Reading a nanobody interface on YffB

The nanobody in this tutorial covers a mostly helical surface of YffB, a protein from Pseudomonadota. One helix offers a proline, an alanine and a threonine, another presents a run of alanines beside a leucine, and acidic side chains lie along the edge.

Target sequence: MIRIYGIRNCDSMKKAFAWLDAHDVTYEFHDYKKHGIEPATLTRWLTRAARSELINTRGTTWRKLNDTDKTIDNDADAVALMAAHPSLIKRPVIDTEEGVLLVGFDAARYATALRGGQGE

Starting nanobody: EVQLVESGGGVVQPGGSLRLSCAASGFTISDYIMYWYRQAAGIERELIATITIKGLLVYVDSVKGRFTISRDNSENTMYLQMNSLRAEDTGLYYCARLVIGPDPTLYWGQGTLVTVSS

Structure prediction before any mutation:
Amino acid sequence: MIRIYGIRNCDSMKKAFAWLDAHDVTYEFHDYKKHGIEPATLTRWLTRAARSELINTRGTTWRKLNDTDKTIDNDADAVALMAAHPSLIKRPVIDTEEGVLLVGFDAARYATALRGGQGE
Amino acid sequence: EVQLVESGGGVVQPGGSLRLSCAASGFTISDYIMYWYRQAAGIERELIATITIKGLLVYVDSVKGRFTISRDNSENTMYLQMNSLRAEDTGLYYCARLVIGPDPTLYWGQGTLVTVSS
Repeated sequence: MIRIYGIRNCDSMKKAFAWLDAHDVTYEFHDYKKHGIEPATLTRWLTRAARSELINTRGTTWRKLNDTDKTIDNDADAVALMAAHPSLIKRPVIDTEEGVLLVGFDAARYATALRGGQGE
Repeated sequence: EVQLVESGGGVVQPGGSLRLSCAASGFTISDYIMYWYRQAAGIERELIATITIKGLLVYVDSVKGRFTISRDNSENTMYLQMNSLRAEDTGLYYCARLVIGPDPTLYWGQGTLVTVSS
């Protein structure tokens, strides 16, 4: 199962959906705004990506945080912050049952990781 | 044996206050990230507040300014003080413990019912 996480109506999400559809990749969309995001899922992502790869510190949601919240020095605090404010999470995130994690849209990385033929 | 037991739920009028407790046994509450969730009928559970190991308090926007999470390590208990309650706060309230590790998971309590009605 390939799951794509993010929010609807974002340019990077639109590019990801178009790429997946054009390459006949079956996926399930997880909308952060409708479902939130489970702390356990975020914890698993942090075993495969750094906090700086997952957290969007350039957006409005980050700028509205108080100084205490912005002082993230461990994964547990990062999980708590992202779970409470899913808009802080970079998008799209592709998560597969096989352990592939892709943060942000990149067509070359999608082709390498999602079409299964890396060792050609 | 790990247990989480919520209490303090009840019926309250809009604008009222309740204090929920989450008593932990079988582990030290300050060693884990602890969460409060709520679930209205027919809806997915939603996260409402978090207290981390280091004591960082994080709230979702819908409860920020009205709810306060805390813990008392000497009693091994987490609390949720709920003020200015609204009808939309009605639901079953759960505490949960996040186990960080190679297979992270949430361990849930059984819940305590909060009903806000006139």

All structures and outcomes here are model predictions, and none comes from an experiment. Each chain is numbered sequentially, with no antibody numbering scheme. Mutations are always in the binder, and each trial is made from and compared with the incumbent, the best design so far.

1. Problem: Is the variant with K to S at position 54 and T to Y at position 105 predicted to bind less well than the starting design? Solution: No, it is predicted to bind better. In CDR2, K54 forms a salt bridge with target D73, whereas the short S54 hydrogen-bonds to target D77, already a partner of binder T52. Position 105 in CDR3 only grazes target A40 either way. The new hydrogen bond may help, but neither mutation is tested alone. Both are carried forward.

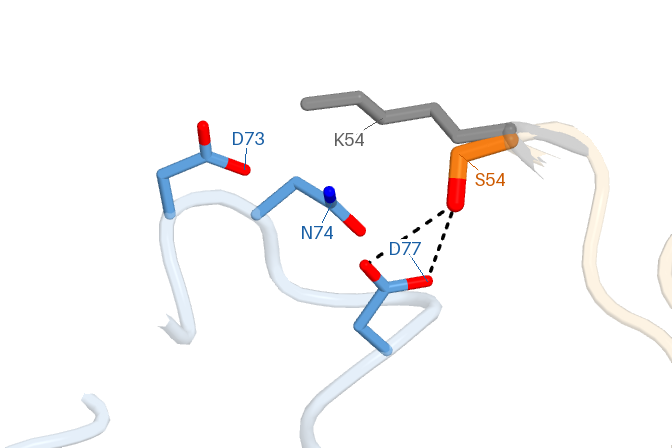
K to S at position 54, with the old side chain gray, the new one orange, and target D73, N74 and D77 blue. Each close-up shows one of several predicted models, with close polar atoms joined by dashes; some don't hold up in repeat predictions, and the text doesn't count them.

2. Problem: Do L to D at position 98 and Y to L at position 105 weaken or strengthen predicted binding? Solution: They weaken it greatly. In the incumbent's CDR3, L98 rests against target P39 and A40, and Y105 brushes the same alanine. The variant cannot be placed reliably on the target. A charged aspartate probably suits this nonpolar patch poorly, though position 105 may contribute. Neither mutation is kept.

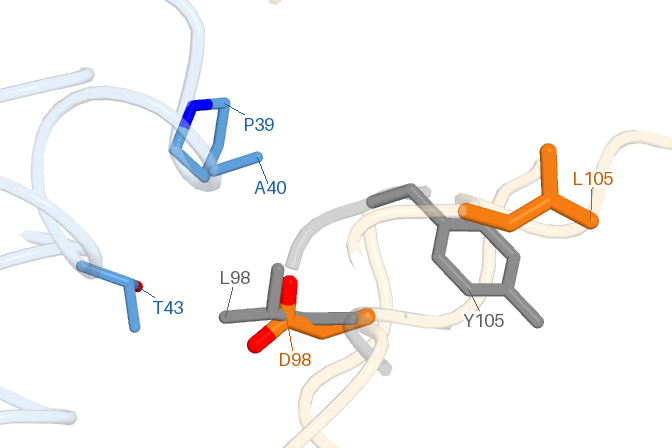
L to D at position 98 and Y to L at position 105, near target P39, A40 and T43.

3. Problem: Good or bad for predicted binding: T to N at position 52 with L to T at position 98? Solution: Very bad. The pair disturbs both the hydrogen bond from T52 to target D77 and the packing of L98 against target P39 and A40. No dependable binding arrangement emerges, so the blame cannot be divided. The incumbent stays.

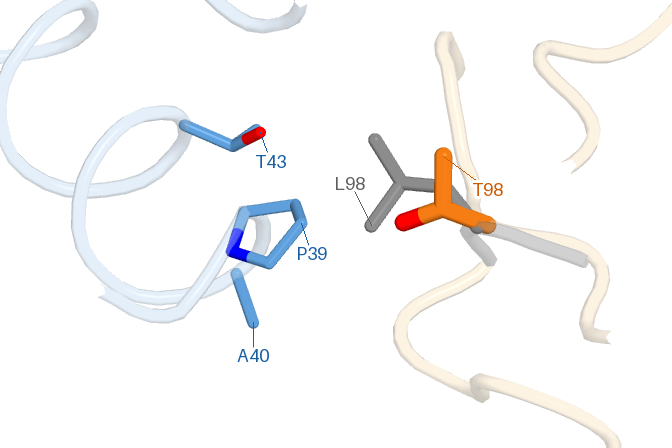
L to T at position 98, with the variant laid onto the incumbent's pose beside target P39, A40 and T43.

4. Problem: Suppose L to S at position 98 and P to S at position 104 are present. Is the nanobody expected to become a poorer binder? Solution: Yes, a much poorer one. S98 keeps no consistent contact where leucine meets target P39 and A40. P104 lies against target A40, T43 and R44, but S104 only skims A40. Binder L106 also loses target P39. Small polar serines seem unable to replace this nonpolar surface, and both are dropped.

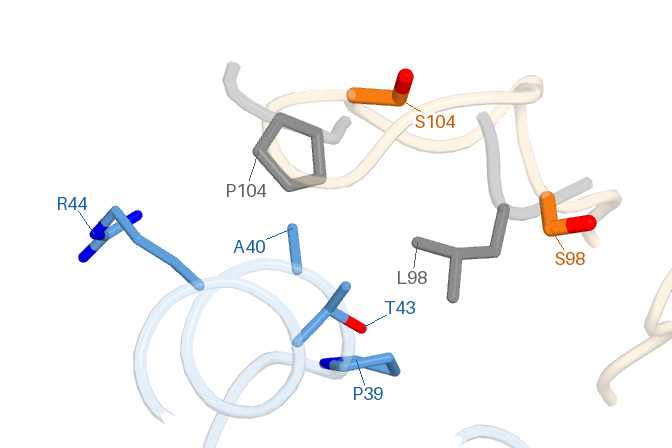
P to S at position 104 and L to S at position 98, near target P39, A40, T43 and R44.

5. Problem: Would I to P at position 100 strengthen the modelled grip? Solution: No, predicted binding stays roughly where it is. I100 in CDR3 only brushes target T43, and proline makes no lasting contact, which suggests there is little to lose here. The incumbent keeps isoleucine.

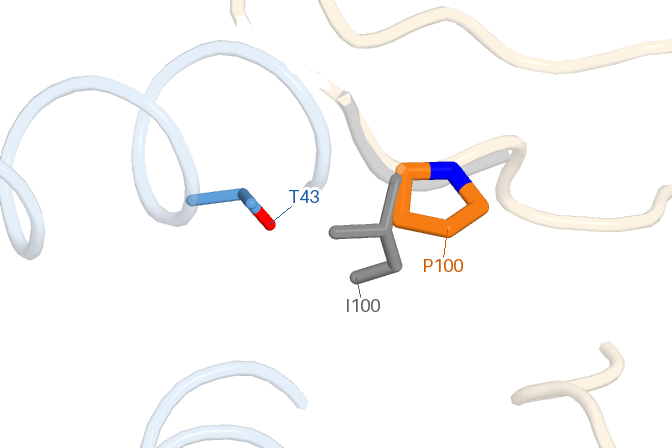
I to P at position 100, beside target T43.

6. Problem: Does the variant with L to T at position 98 and I to Q at position 100 hold on more tightly? Solution: Seemingly not; its predicted grip loosens sharply. Its placement is uncertain, so there are no new contacts to compare. Since position 100 hardly reaches target T43 and tolerates proline, removing leucine from target P39 and A40 is the likelier cause. The incumbent stands.

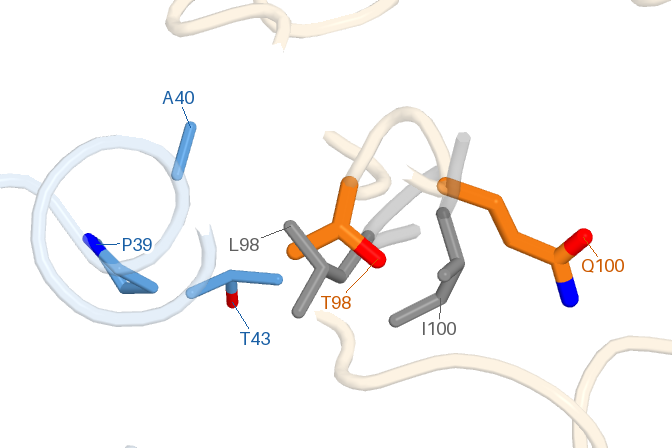
L to T at position 98 and I to Q at position 100, near target P39, A40 and T43.

7. Problem: Is the variant with T to S at position 52 and S to L at position 54 predicted to bind less well than the incumbent? Solution: Yes, far less well. T52 and S54 both hydrogen-bond to target D77. Serine retains a hydroxyl at 52, but leucine at 54 has none to offer the carboxylate. That is a possible explanation, though the variant yields no trustworthy complex to check. Both mutations are dropped.

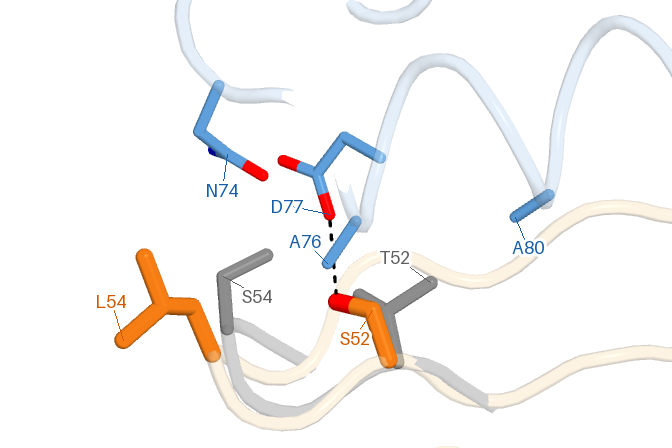
T to S at position 52 and S to L at position 54, near target N74, A76, D77 and A80.

8. Problem: Do L to V at position 98 and L to I at position 106 weaken or strengthen computed binding? Solution: They weaken it severely. Both leucines touch target P39, and L98 also meets target A40, while the variant has no reliable placement. The replacements remain hydrophobic but branch closer to the backbone, so shape and reach may matter too. The leucines stay.

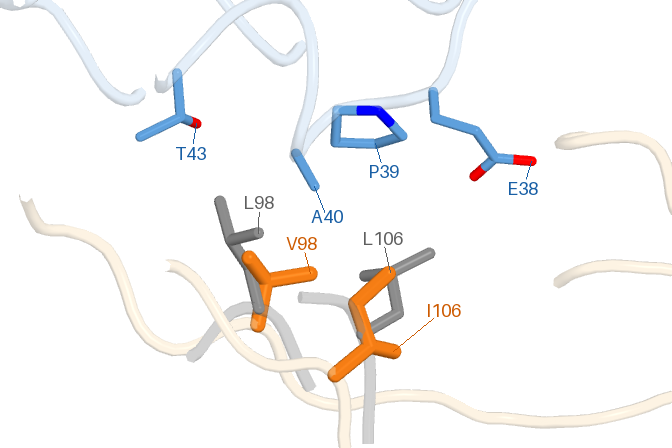
L to V at position 98 and L to I at position 106, near target E38, P39, A40 and T43.

9. Problem: Good or bad for predicted binding: I to P at position 53? Solution: Good. I53 has no consistent target contact, and P53 only grazes target A76. Elsewhere, binder I33 gains target V79 and binder L56 gains target L81. Proline restricts the backbone, so it may hold CDR2 in a shape that seats nearby residues better. This variant becomes the incumbent.

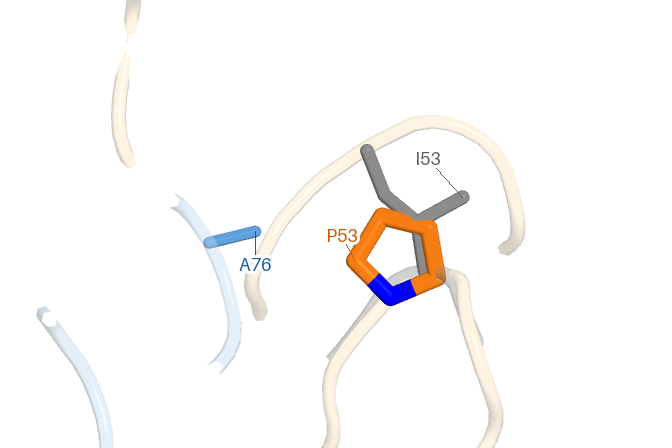
I to P at position 53, beside target A76.

10. Problem: Suppose L to N at position 56 and I to Y at position 100 are present. Is a poorer binder predicted? Solution: Yes, a far poorer one. L56 in CDR2 lies against target D77 and L81, while N56 keeps only D77, and binder V58 loses target A84. Y100 still brushes target T43 and adds a faint touch on target A76. Lost nonpolar packing may explain the decline, though the mutations are not separated. Neither is kept.

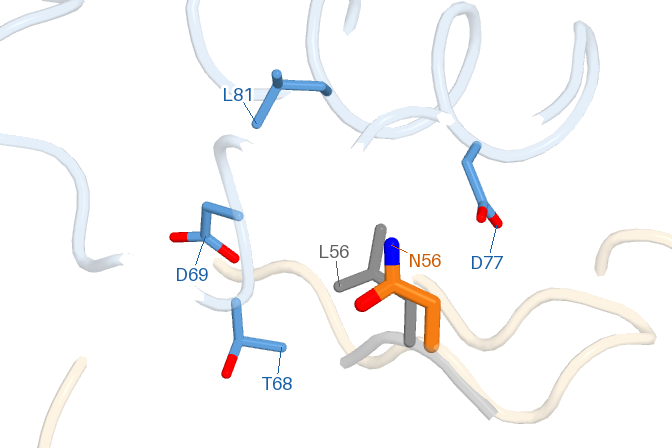
L to N at position 56, near target T68, D69, D77 and L81.

11. Problem: Would I to T at position 33 and L to K at position 56 strengthen the grip? Solution: Yes, they strengthen predicted binding. In CDR1, I33 sits against target A76 and V79, whereas T33 only skims A76. K56 gives up target L81, stays against D77, and hydrogen-bonds to the target backbone at T68, D69 and T71. Binder K64 gains a salt bridge with target D69, while binder V58 loses target A84. Lysine's long chain and charged tip suit backbone carbonyls and plausibly outweigh the lost packing, but T33 may contribute. Both mutations enter the incumbent.

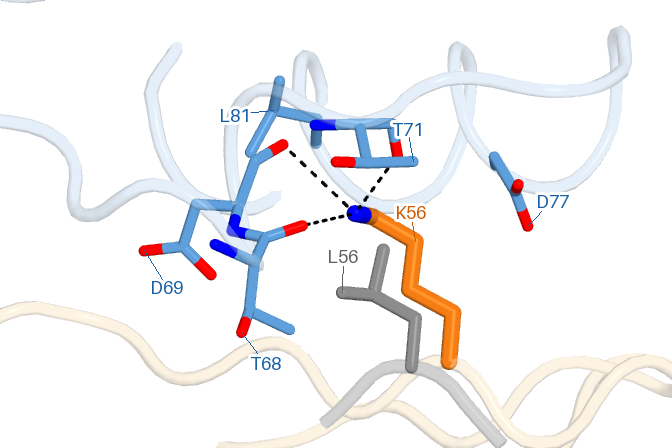
L to K at position 56, near target T68, D69, T71, D77 and L81.

12. Problem: Does the variant with K to N at position 56 hold on more tightly? Solution: Seemingly not; its modelled grip is far looser. N56 still touches target D77 but loses the backbone hydrogen bonds to T68, D69 and T71. The bridge from binder K64 to target D69 disappears, as does the contact of binder L47 with target A84. This lone mutation shows that position 56 matters, and asparagine is probably too short to stand in. K56 stays.

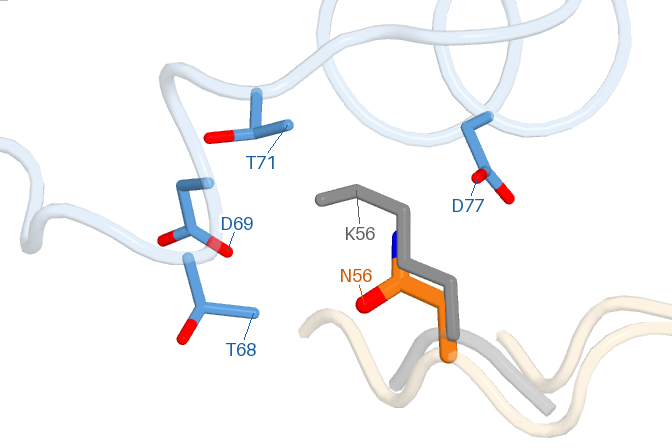
K to N at position 56, near target T68, D69, T71 and D77.

13. Problem: Is the variant with K to H at position 56 and L to I at position 98 expected to bind less well than the incumbent? Solution: Yes, less well. H56 leans on target T68 and D77 without lysine's backbone hydrogen bonds. I98 meets target A40, where the incumbent's L98 meets P39. Either shift could be responsible, and the incumbent is unchanged.

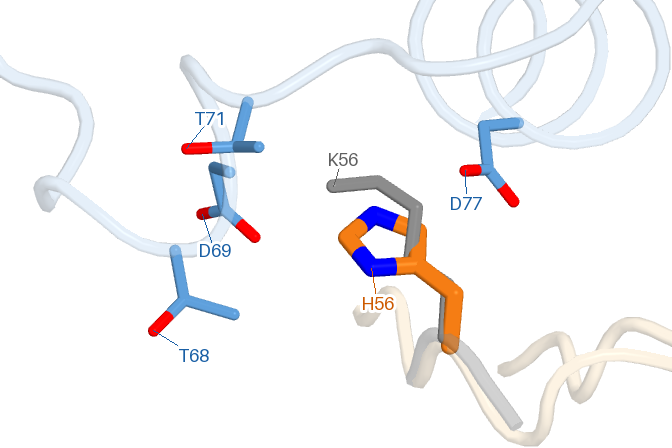
K to H at position 56, near target T68, D69, T71 and D77.

14. Problem: Does V to I at position 58 weaken or strengthen predicted binding? Solution: Neither; it is about steady. Both side chains fit against target A80 and L81. Binder K56 gains packing with target D69, while T52 and S54 lose their hydrogen bonds to target D77, so gains and losses may offset each other. The incumbent keeps valine.

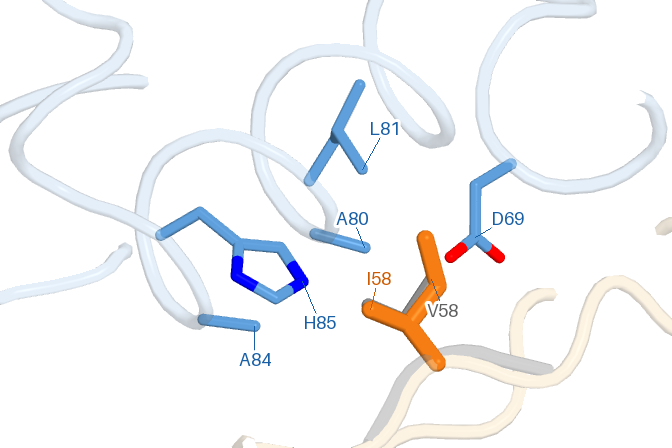
V to I at position 58, near target D69, A80, L81, A84 and H85.

15. Problem: Good or bad for computed binding: T to R at position 52 with V to S at position 58? Solution: Very bad. R52 replaces the hydrogen bond to target D77 with a salt bridge and lies along A76, D77 and A80. Binder K56 also gains bridges to target D73 and D77. However, S58 only grazes target A80 and leaves L81, and binder L47, T50 and S54 lose their respective contacts with target A84, A80 and D77. The added charge pairs apparently cannot repay the lost fit. Both mutations are dropped.

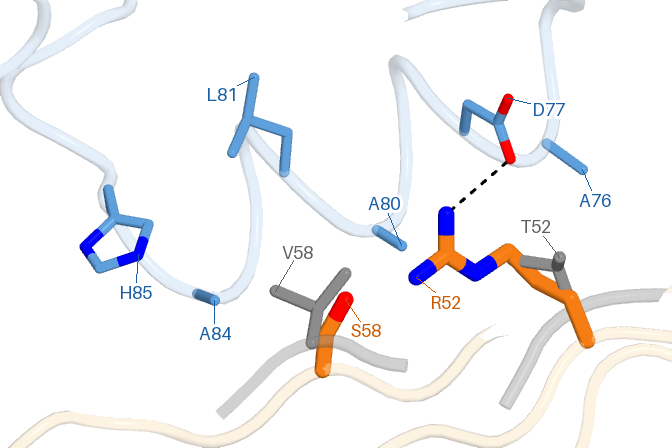
T to R at position 52 and V to S at position 58, near target A76, D77, A80, L81, A84 and H85.

16. Problem: Suppose T to L at position 33 and K to R at position 56 are present. Is a poorer binder predicted? Solution: Yes, a poorer one. L33 turns a light touch on target A76 into packing with A76 and V79. R56 keeps the backbone hydrogen bonds and adds salt bridges with target D69 and D77, while binder K64 loses its own bridge to D69. The contacts mostly look richer and do not readily explain the result. The incumbent stands.

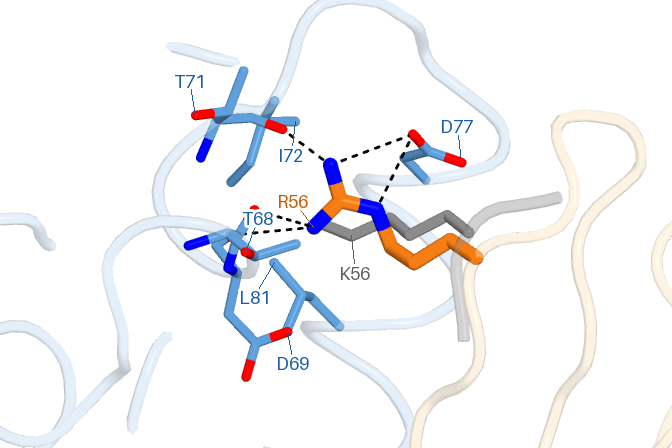
K to R at position 56, near target T68, D69, T71, I72, D77 and L81.

The best design overall comes from trial 11 and is predicted to bind far better than the start, with a confidently modelled interface. It carries I to T at position 33, I to P at position 53, K to S at position 54, L to K at position 56 and T to Y at position 105.

Final nanobody: EVQLVESGGGVVQPGGSLRLSCAASGFTISDYTMYWYRQAAGIERELIATITPSGKLVYVDSVKGRFTISRDNSENTMYLQMNSLRAEDTGLYYCARLVIGPDPYLYWGQGTLVTVSS

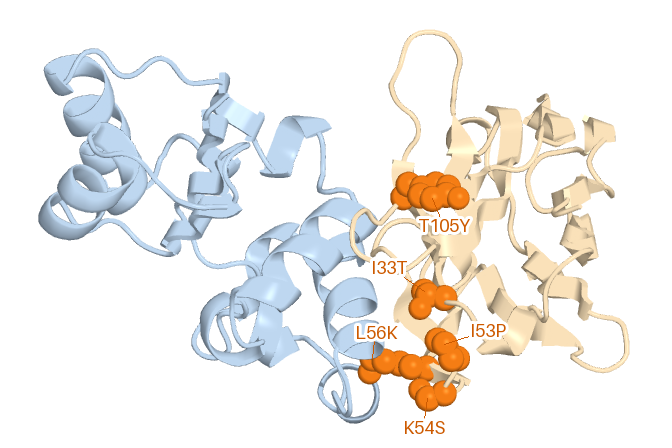
The whole final complex, with the target pale blue, the binder pale orange and the side chains that differ from the start as orange spheres.

The predictions favor a binder that covers both helices with nonpolar surface. Binder Y35, L98 and L106 gather around target P39, and binder P104 covers target A40, T43 and R44. Binder L47, T50, V58 and V60 cover target A80, L81, A83 and A84, with isoleucine about as good as valine at 58.

For polar contacts, they favor small hydroxyl side chains at binder 52 and 54 facing target D77, with proline between them. At 56 they favor lysine reaching the target backbone at T68, D69 and T71. From the framework, K64 pairs with target D69 and E44 hydrogen-bonds to target H35.

They argue against asparagine at 56, small polar residues at the leucine, proline and valine packing sites, and choosing arginine merely to add salt bridges. Every variant that replaces L98 also fares worse, although each carries a second mutation.